Side-chain swaps in a minibinder against a DUF1905 protein

The target was a DUF1905 domain-containing protein from Microbacteriaceae, possibly one domain of it: MRIEFESVVTRWEKRVDDWFFATMPGEISVELRELPAPPRGFGSLRVQARIGASIWNTSIFFDGAAFVLPLKKAIRTAQDISEGDIVLVDLDVLDL

The starting design was a 92-residue minibinder: SLIEELERLLRRQIREFRADERELARVERQLAPARRRFERAEAEGDEEEAAELEAEVAELEDDVNELEIELYFMPKDIAKKRRRIARAKRAQ

Backbone model:
């Protein structure tokens, strides 16, 4: 299953390194969460993510309202992503 | 049954959580020495060694970040599964 969305990059302040996320729209997130549960359970899903030319495998996590996609430093550096930027995210959900 | 399936998924997720805890400890033990070697290579002007160590440190830092995020979310999902199992058992 492939999902495409735009998101504003958010930063969660942490003591060592801050966490950065792109949030999946809530309606799509709820639909995805309600699909039959994969072997890993229904809290996180393995995905292949793409932003621009960067492609990587990771997990998305449900925060109570929506799935959030972590944006690791290597990806933010390669795509010149900062807090507040709008990113176009393409996900291929692998656990389905 | 639904309860048996949920219990199986719960046990798997708990095992994954414990594995992530162990992996984070392992990566953190590698990160501090890697940072010191990088700082030494920079101070000595060994540009090739510094570049290799910079890449190693960046990879370890990304590994730590990913594991910390997983360890933040997994307990929340585990608690949700426990509540769902409890509800299903009451409905029997």
């Amino acid at each position: 299953m492939r999902i495409e969305f735009e998101s504003v990059v958010t930063r969660w302040e942490k003591r060592v390194d801050d966490w950065f996320f792109a949030t999946m729209p809530g309606e799509i997130s709820v639909e995805l969460r309600e699909l039959p549960a994969p072997p890993r359970g229904f809290g996180s899903l393995r995905v292949q993510a793409r932003i621009g030319a960067s492609i990587w495998n990771t997990s998305i996590f449900f925060d109570g309202a929506a799935f959030v996609l972590p944006l690791k430093k290597a990806i933010r550096t390669a795509q010149d992503i900062s807090e507040g930027d709008i990113v176009l995210v393409d996900l291929d959900v692998l656990d389905l | 049954s639904l309860i048996e399936e949920l219990e199986r998924l719960l046990r798997r997720q708990i095992r994954e959580f414990r594995a992530d805890e162990r992996e984070l400890a392992r990566v953190e033990r590698q990160l501090a020495p890697a940072r010191r070697r990088f700082e030494r290579a920079e101070a000595e002007g060994d540009e090739e060694e510094a570049a290799e160590l910079e890449a190693e440190v960046a990879e370890l830092e990304d590994d730590v970040n990913e594991l910390e995020i997983e360890l933040y979310f997994m307990p929340k999902d585990i608690a949700k599964k426990r509540r769902r199992i409890a509800r299903a058992k009451r409905a029997q």

The site on the target included a hydrophobic strand surface (Trp12, Trp19, Phe21, Phe61, Val68, Pro70), a loop running from Pro39 to Ser44, and the stretch from Lys72 to Ala74, where another loop enters a helix. Helix 2 of the binder lay across these regions, while helix 1 met the Pro39 loop. All structures and outcomes here were computed, not measured, with each verdict on binding drawn from a predicted interface.

Trial 1 made the swap I69A in helix 2, where Ile69 had rested on the target's Trp19, Phe21, Phe61 and Pro70. The variant ranked far worse than the start. Alanine reached only Trp19 and Phe61, probably leaving the hydrophobic patch underfilled.

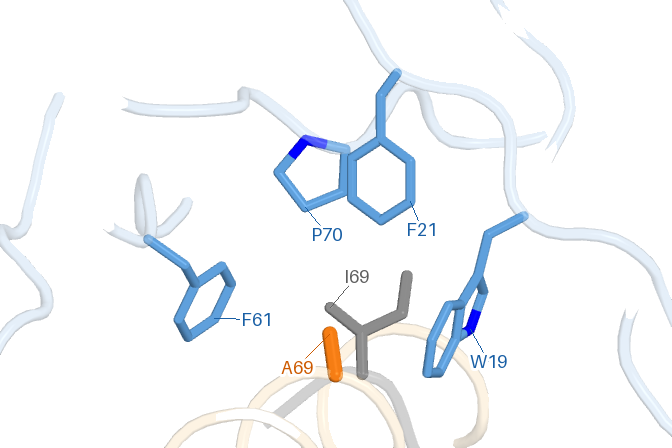
I69A, with the old side chain in gray, the new one in orange, and target residues Trp19, Phe21, Phe61 and Pro70 in blue. These views use one predicted model apiece and draw its polar contacts as dashes; a bond that most other predictions lack is treated as absent in the text.

Trial 2 tested M74H at a helix 2 methionine that had no consistent contact with the target. Predicted binding was stronger, and this became the running best. His74 lay against the target's Phe42, which suggested that an idle position had gained a hold on the loop.

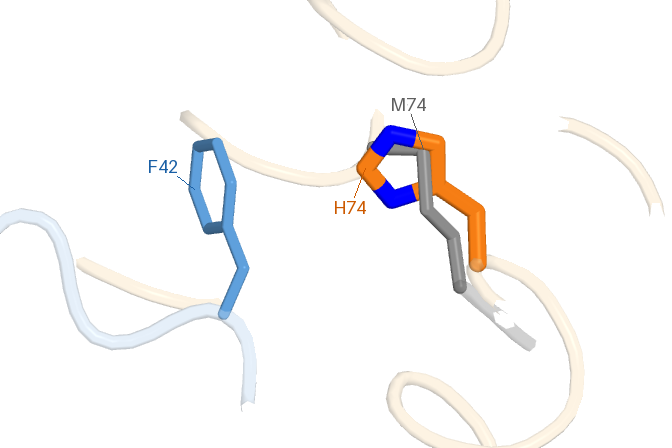
M74H beside target Phe42.

In trial 3, D77M replaced a helix 2 aspartate that touched target Phe42 and hydrogen-bonded to the backbone of Gly43. It underperformed in silico. Methionine contacted Phe42, Gly43 and Ser44 but made no hydrogen bond, and the binder's Glu16 and His74 came away from Phe42. Extra packing apparently could not replace the polar link.

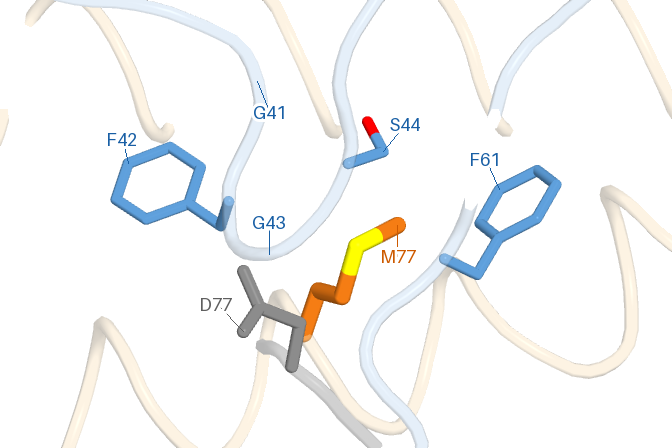
D77M with target Gly41 to Ser44 and Phe61.

Trial 4 combined Q13Y+K81S. Gln13 in helix 1 had touched target Phe42, and Lys81 in helix 2 had hydrogen-bonded to the backbone of target Gly41. Predicted affinity was essentially unchanged, so the running best stood. Both new residues met Phe42, with tyrosine also bonding to its backbone, but the binder's Leu9, Glu16 and His74 lost loop contacts. Gains and losses may have cancelled.

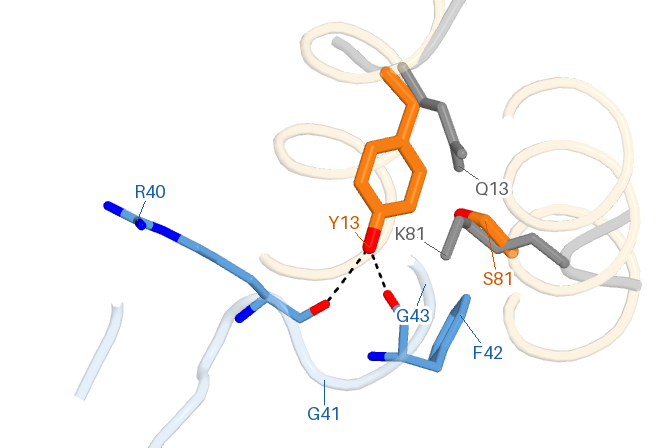
Q13Y+K81S along target Arg40 to Gly43.

Trial 5 changed Gln13, the neighbor of target Phe42, on its own with Q13M. The design ranked better and became the running best. Met13 covered both Gly41 and Phe42, plausibly because a flexible nonpolar chain suited that surface. Elsewhere in the binder, Glu16 gained a salt bridge to target Arg40 and Ile78 reached Phe42, although Lys81 lost its backbone bond.

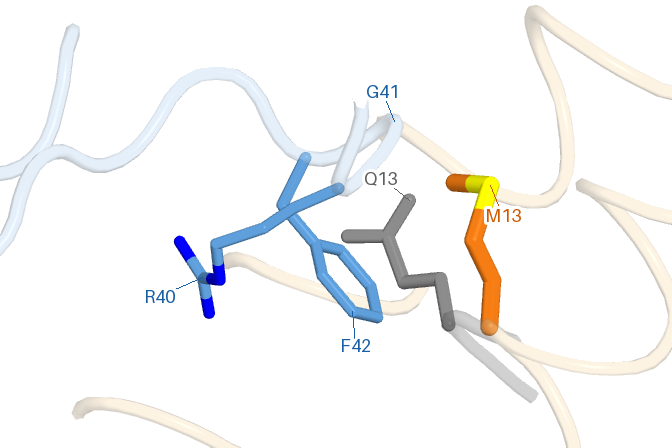
Q13M near target Arg40, Gly41 and Phe42.

Trial 6, M13D, exchanged that methionine on target Gly41 and Phe42 for aspartate. Predicted affinity decreased. Asp13 only grazed those residues, and binder Leu9 lost Gly41. A short, charged side chain was probably a poor cover for an aromatic ring.

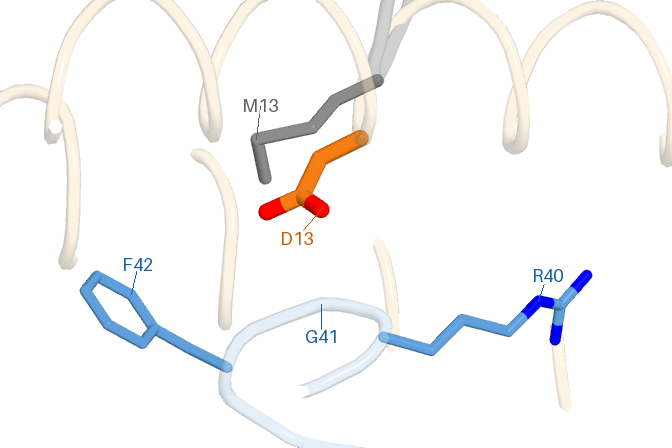
M13D near target Arg40, Gly41 and Phe42.

Trial 7 applied D77L to the aspartate that met target Phe42 and bonded to Gly43. Predicted binding was far weaker. Leucine kept only the Phe42 contact, and the losses elsewhere included binder Glu16's salt bridge. Like methionine, leucine failed to make the backbone hydrogen bond, the likely shared cause.

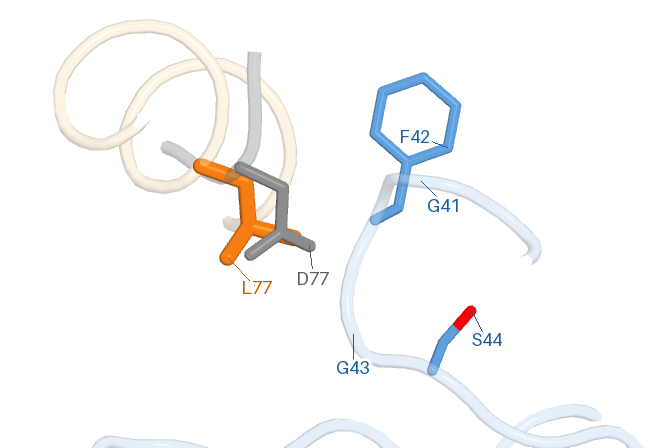
D77L against target Gly41 to Ser44.

Trial 8 made D62Q in helix 2. Asp62 had touched target Lys72 and Lys73 and hydrogen-bonded to the backbone of Lys73 and Ala74. The variant ranked worse. Glutamine retained the Lys72 contact and the bond to Lys73, but not the bond to Ala74. Backbone amides at the start of a helix generally favor a negative partner, so a neutral group may have served less well.

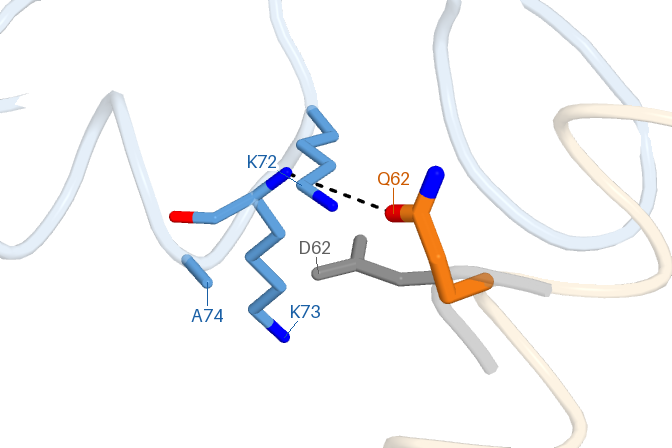
D62Q with target Lys72, Lys73 and Ala74.

In trial 9, D62E lengthened the same aspartate beside target Lys72 to Ala74 while keeping its charge. It underperformed the running best in silico. Glutamate made the same contacts, so these did not explain the result, though a longer chain may have cost more to hold in place.

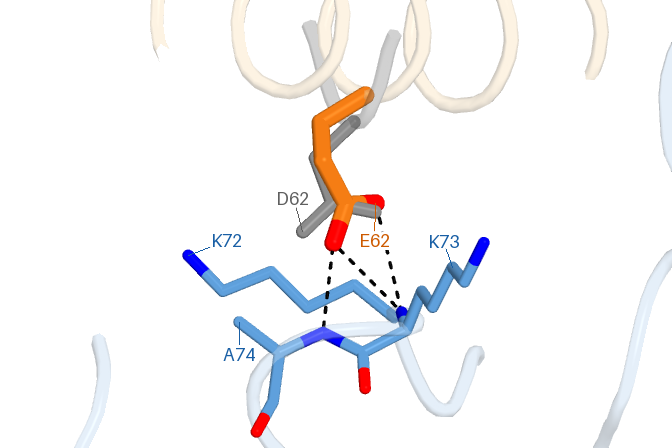
D62E with target Lys72, Lys73 and Ala74.

Trial 10 paired E39A+E70T. Glu39 in helix 1 had no lasting contact with the target, and Glu70 in helix 2 lay on target Phe61. Predicted affinity increased, and both swaps were carried forward. Ala39 stayed off the interface and Thr70 still touched Phe61, so the contacts offered no explanation. Removing a charge beside an aromatic ring might have helped, but neither swap was tested alone.

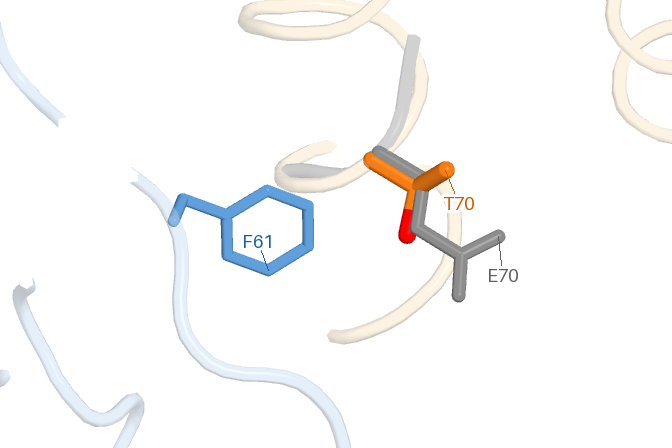
E70T beside target Phe61.

Trial 11 tested E16Q in helix 1, where Glu16 formed a salt bridge with target Arg40 and touched Phe42. The design ranked about level with the running best and was not kept. Glutamine held Phe42 without the salt bridge, implying that the charge pair contributed little.

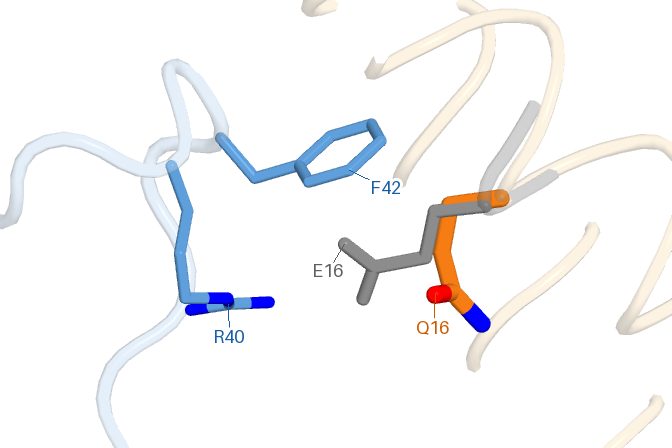
E16Q with target Arg40 and Phe42.

Trial 12 joined H74V+K80D in helix 2. By then His74 touched target Phe42 and Phe61 and hydrogen-bonded to Ser44, while Lys80 sat near the similarly charged target Arg33. Together the swaps were expected to hurt binding. Asp80 formed a salt bridge with Arg33, but Val74 had no stable contact, and binder Leu9 and Met13 lost loop contacts. The looser hold on the loop probably outweighed the new charge pair, although the swaps were not separated.

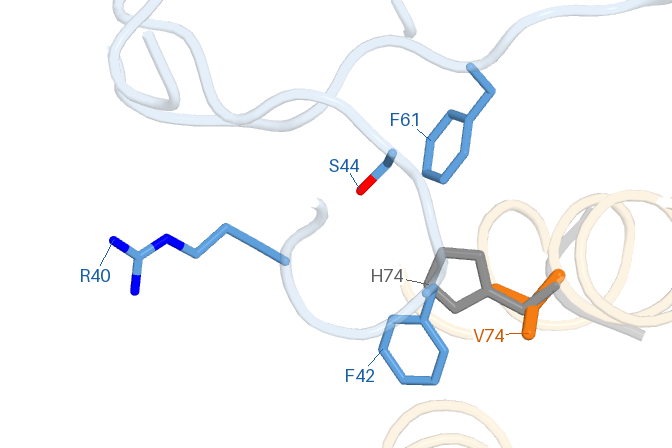
H74V among target Arg40, Phe42, Ser44 and Phe61.

Trial 13, D62I, put a branched hydrocarbon in place of the aspartate bonded to the backbone of target Lys73 and Ala74. Predicted affinity fell sharply. Isoleucine touched Lys72 and Ala74 with no hydrogen bonds, which may explain why it fared worse than glutamine or glutamate.

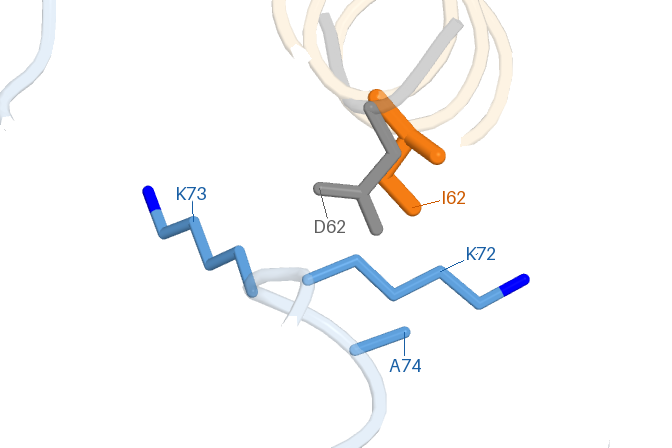
D62I with target Lys72, Lys73 and Ala74.

Trial 14 made L9I+I69T. Leu9 in helix 1 had lain against target Arg40 and Gly41, and Ile69 on the hydrophobic strands. The pair ranked worse. Ile9 merely brushed the loop, and Thr69 kept target Phe21 and Phe61 but lost Trp19 and Pro70. Thinner packing at either position could have been responsible.

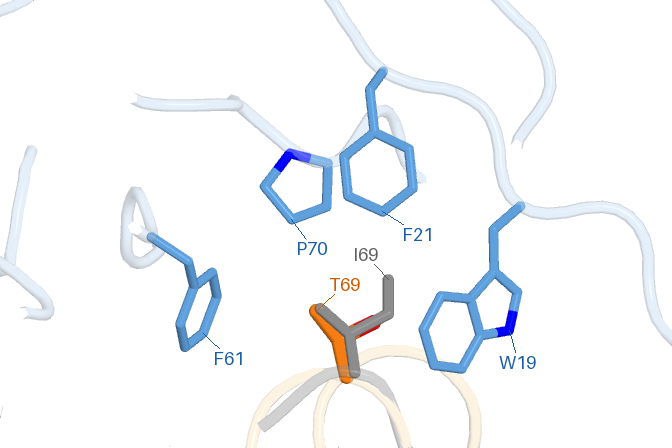
I69T over target Trp19, Phe21, Phe61 and Pro70.

Trial 15, D62L+F73M, altered the aspartate bonded to target Lys73 and Ala74, along with a helix 2 phenylalanine that touched target Trp12, Phe61, Asp63 and Val68. The design underperformed by a wide margin in silico. Leu62 met Lys72 and Ala74 without hydrogen bonds, and Met73 kept only Phe61. Since isoleucine at 62 had caused a large drop alone, the cost of F73M remained uncertain.

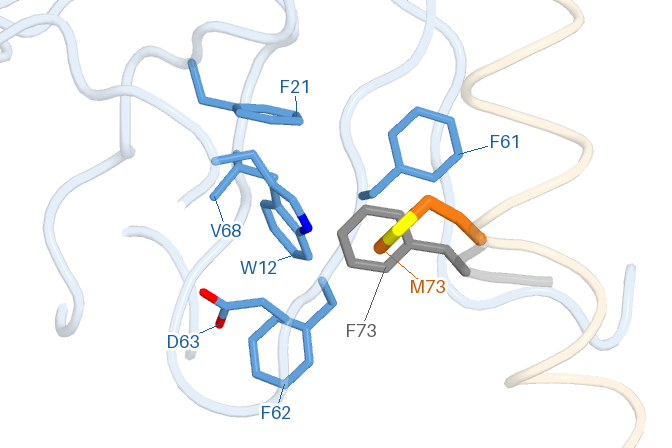
F73M among target Trp12, Phe21, Phe61, Phe62, Asp63 and Val68.

Trial 16 used I69L to exchange the isoleucine on target Trp19, Phe21, Phe61 and Pro70 for its isomer. Predicted binding was weaker. Leucine reached the same residues, but binder Phe73 lost target Val68, while binder Glu68 gained a salt bridge to target Lys14. Taken with alanine and threonine, this suggested that shape mattered here as well as nonpolar bulk.

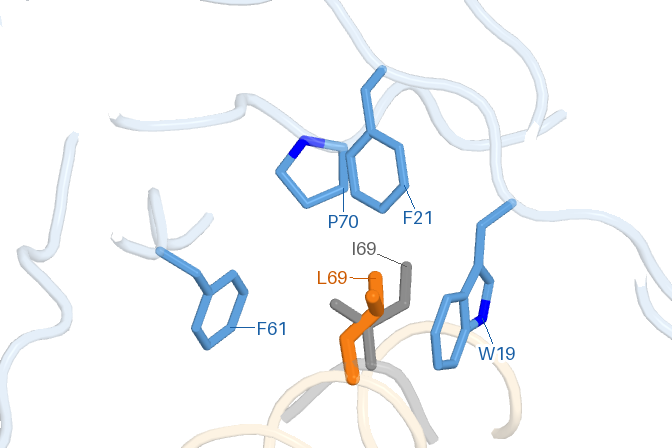
I69L over target Trp19, Phe21, Phe61 and Pro70.

The overall best design carried Q13M+E39A+E70T+M74H, ranked far better than the start and had a confidently predicted interface: SLIEELERLLRRMIREFRADERELARVERQLAPARRRFARAEAEGDEEEAAELEAEVAELEDDVNELEITLYFHPKDIAKKRRRIARAKRAQ

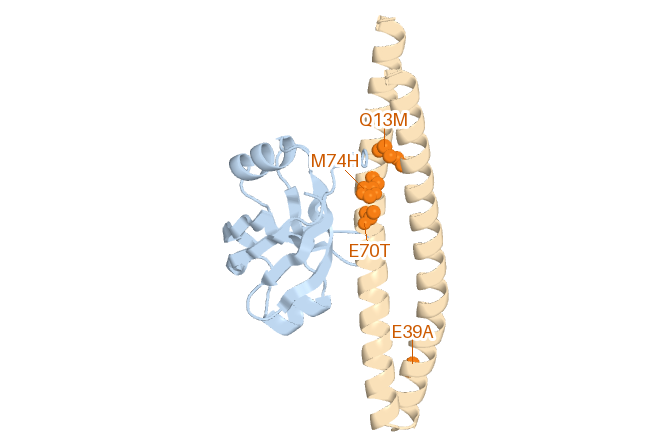
The final complex, with the target in pale blue, the binder in pale orange and the side chains that differ from the start as orange spheres.

Against this target, the predictions favored hydrophobic packing flanked by hydrogen bonds to the target's backbone. On the strands they preferred isoleucine at binder position 69, with Tyr72 and Phe73 supplying aromatic contacts whose separate worth was not established. On either side they preferred aspartate, at 62 for target Lys73 and Ala74 and at 77 for target Gly43. Around target Phe42 they favored methionine at 13 and histidine at 74, with Leu9 retained nearby. Thr70 and Ala39 were favored only as a pair.

The predictions argued against nonpolar residues at 62 or 77, even close relatives of aspartate at 62, a smaller or differently branched residue at 69, and aspartate at 13. Salt bridges appeared to matter less than close packing and backbone hydrogen bonds, since removing the one at binder position 16 changed little and adding one at 80 did not rescue its variant.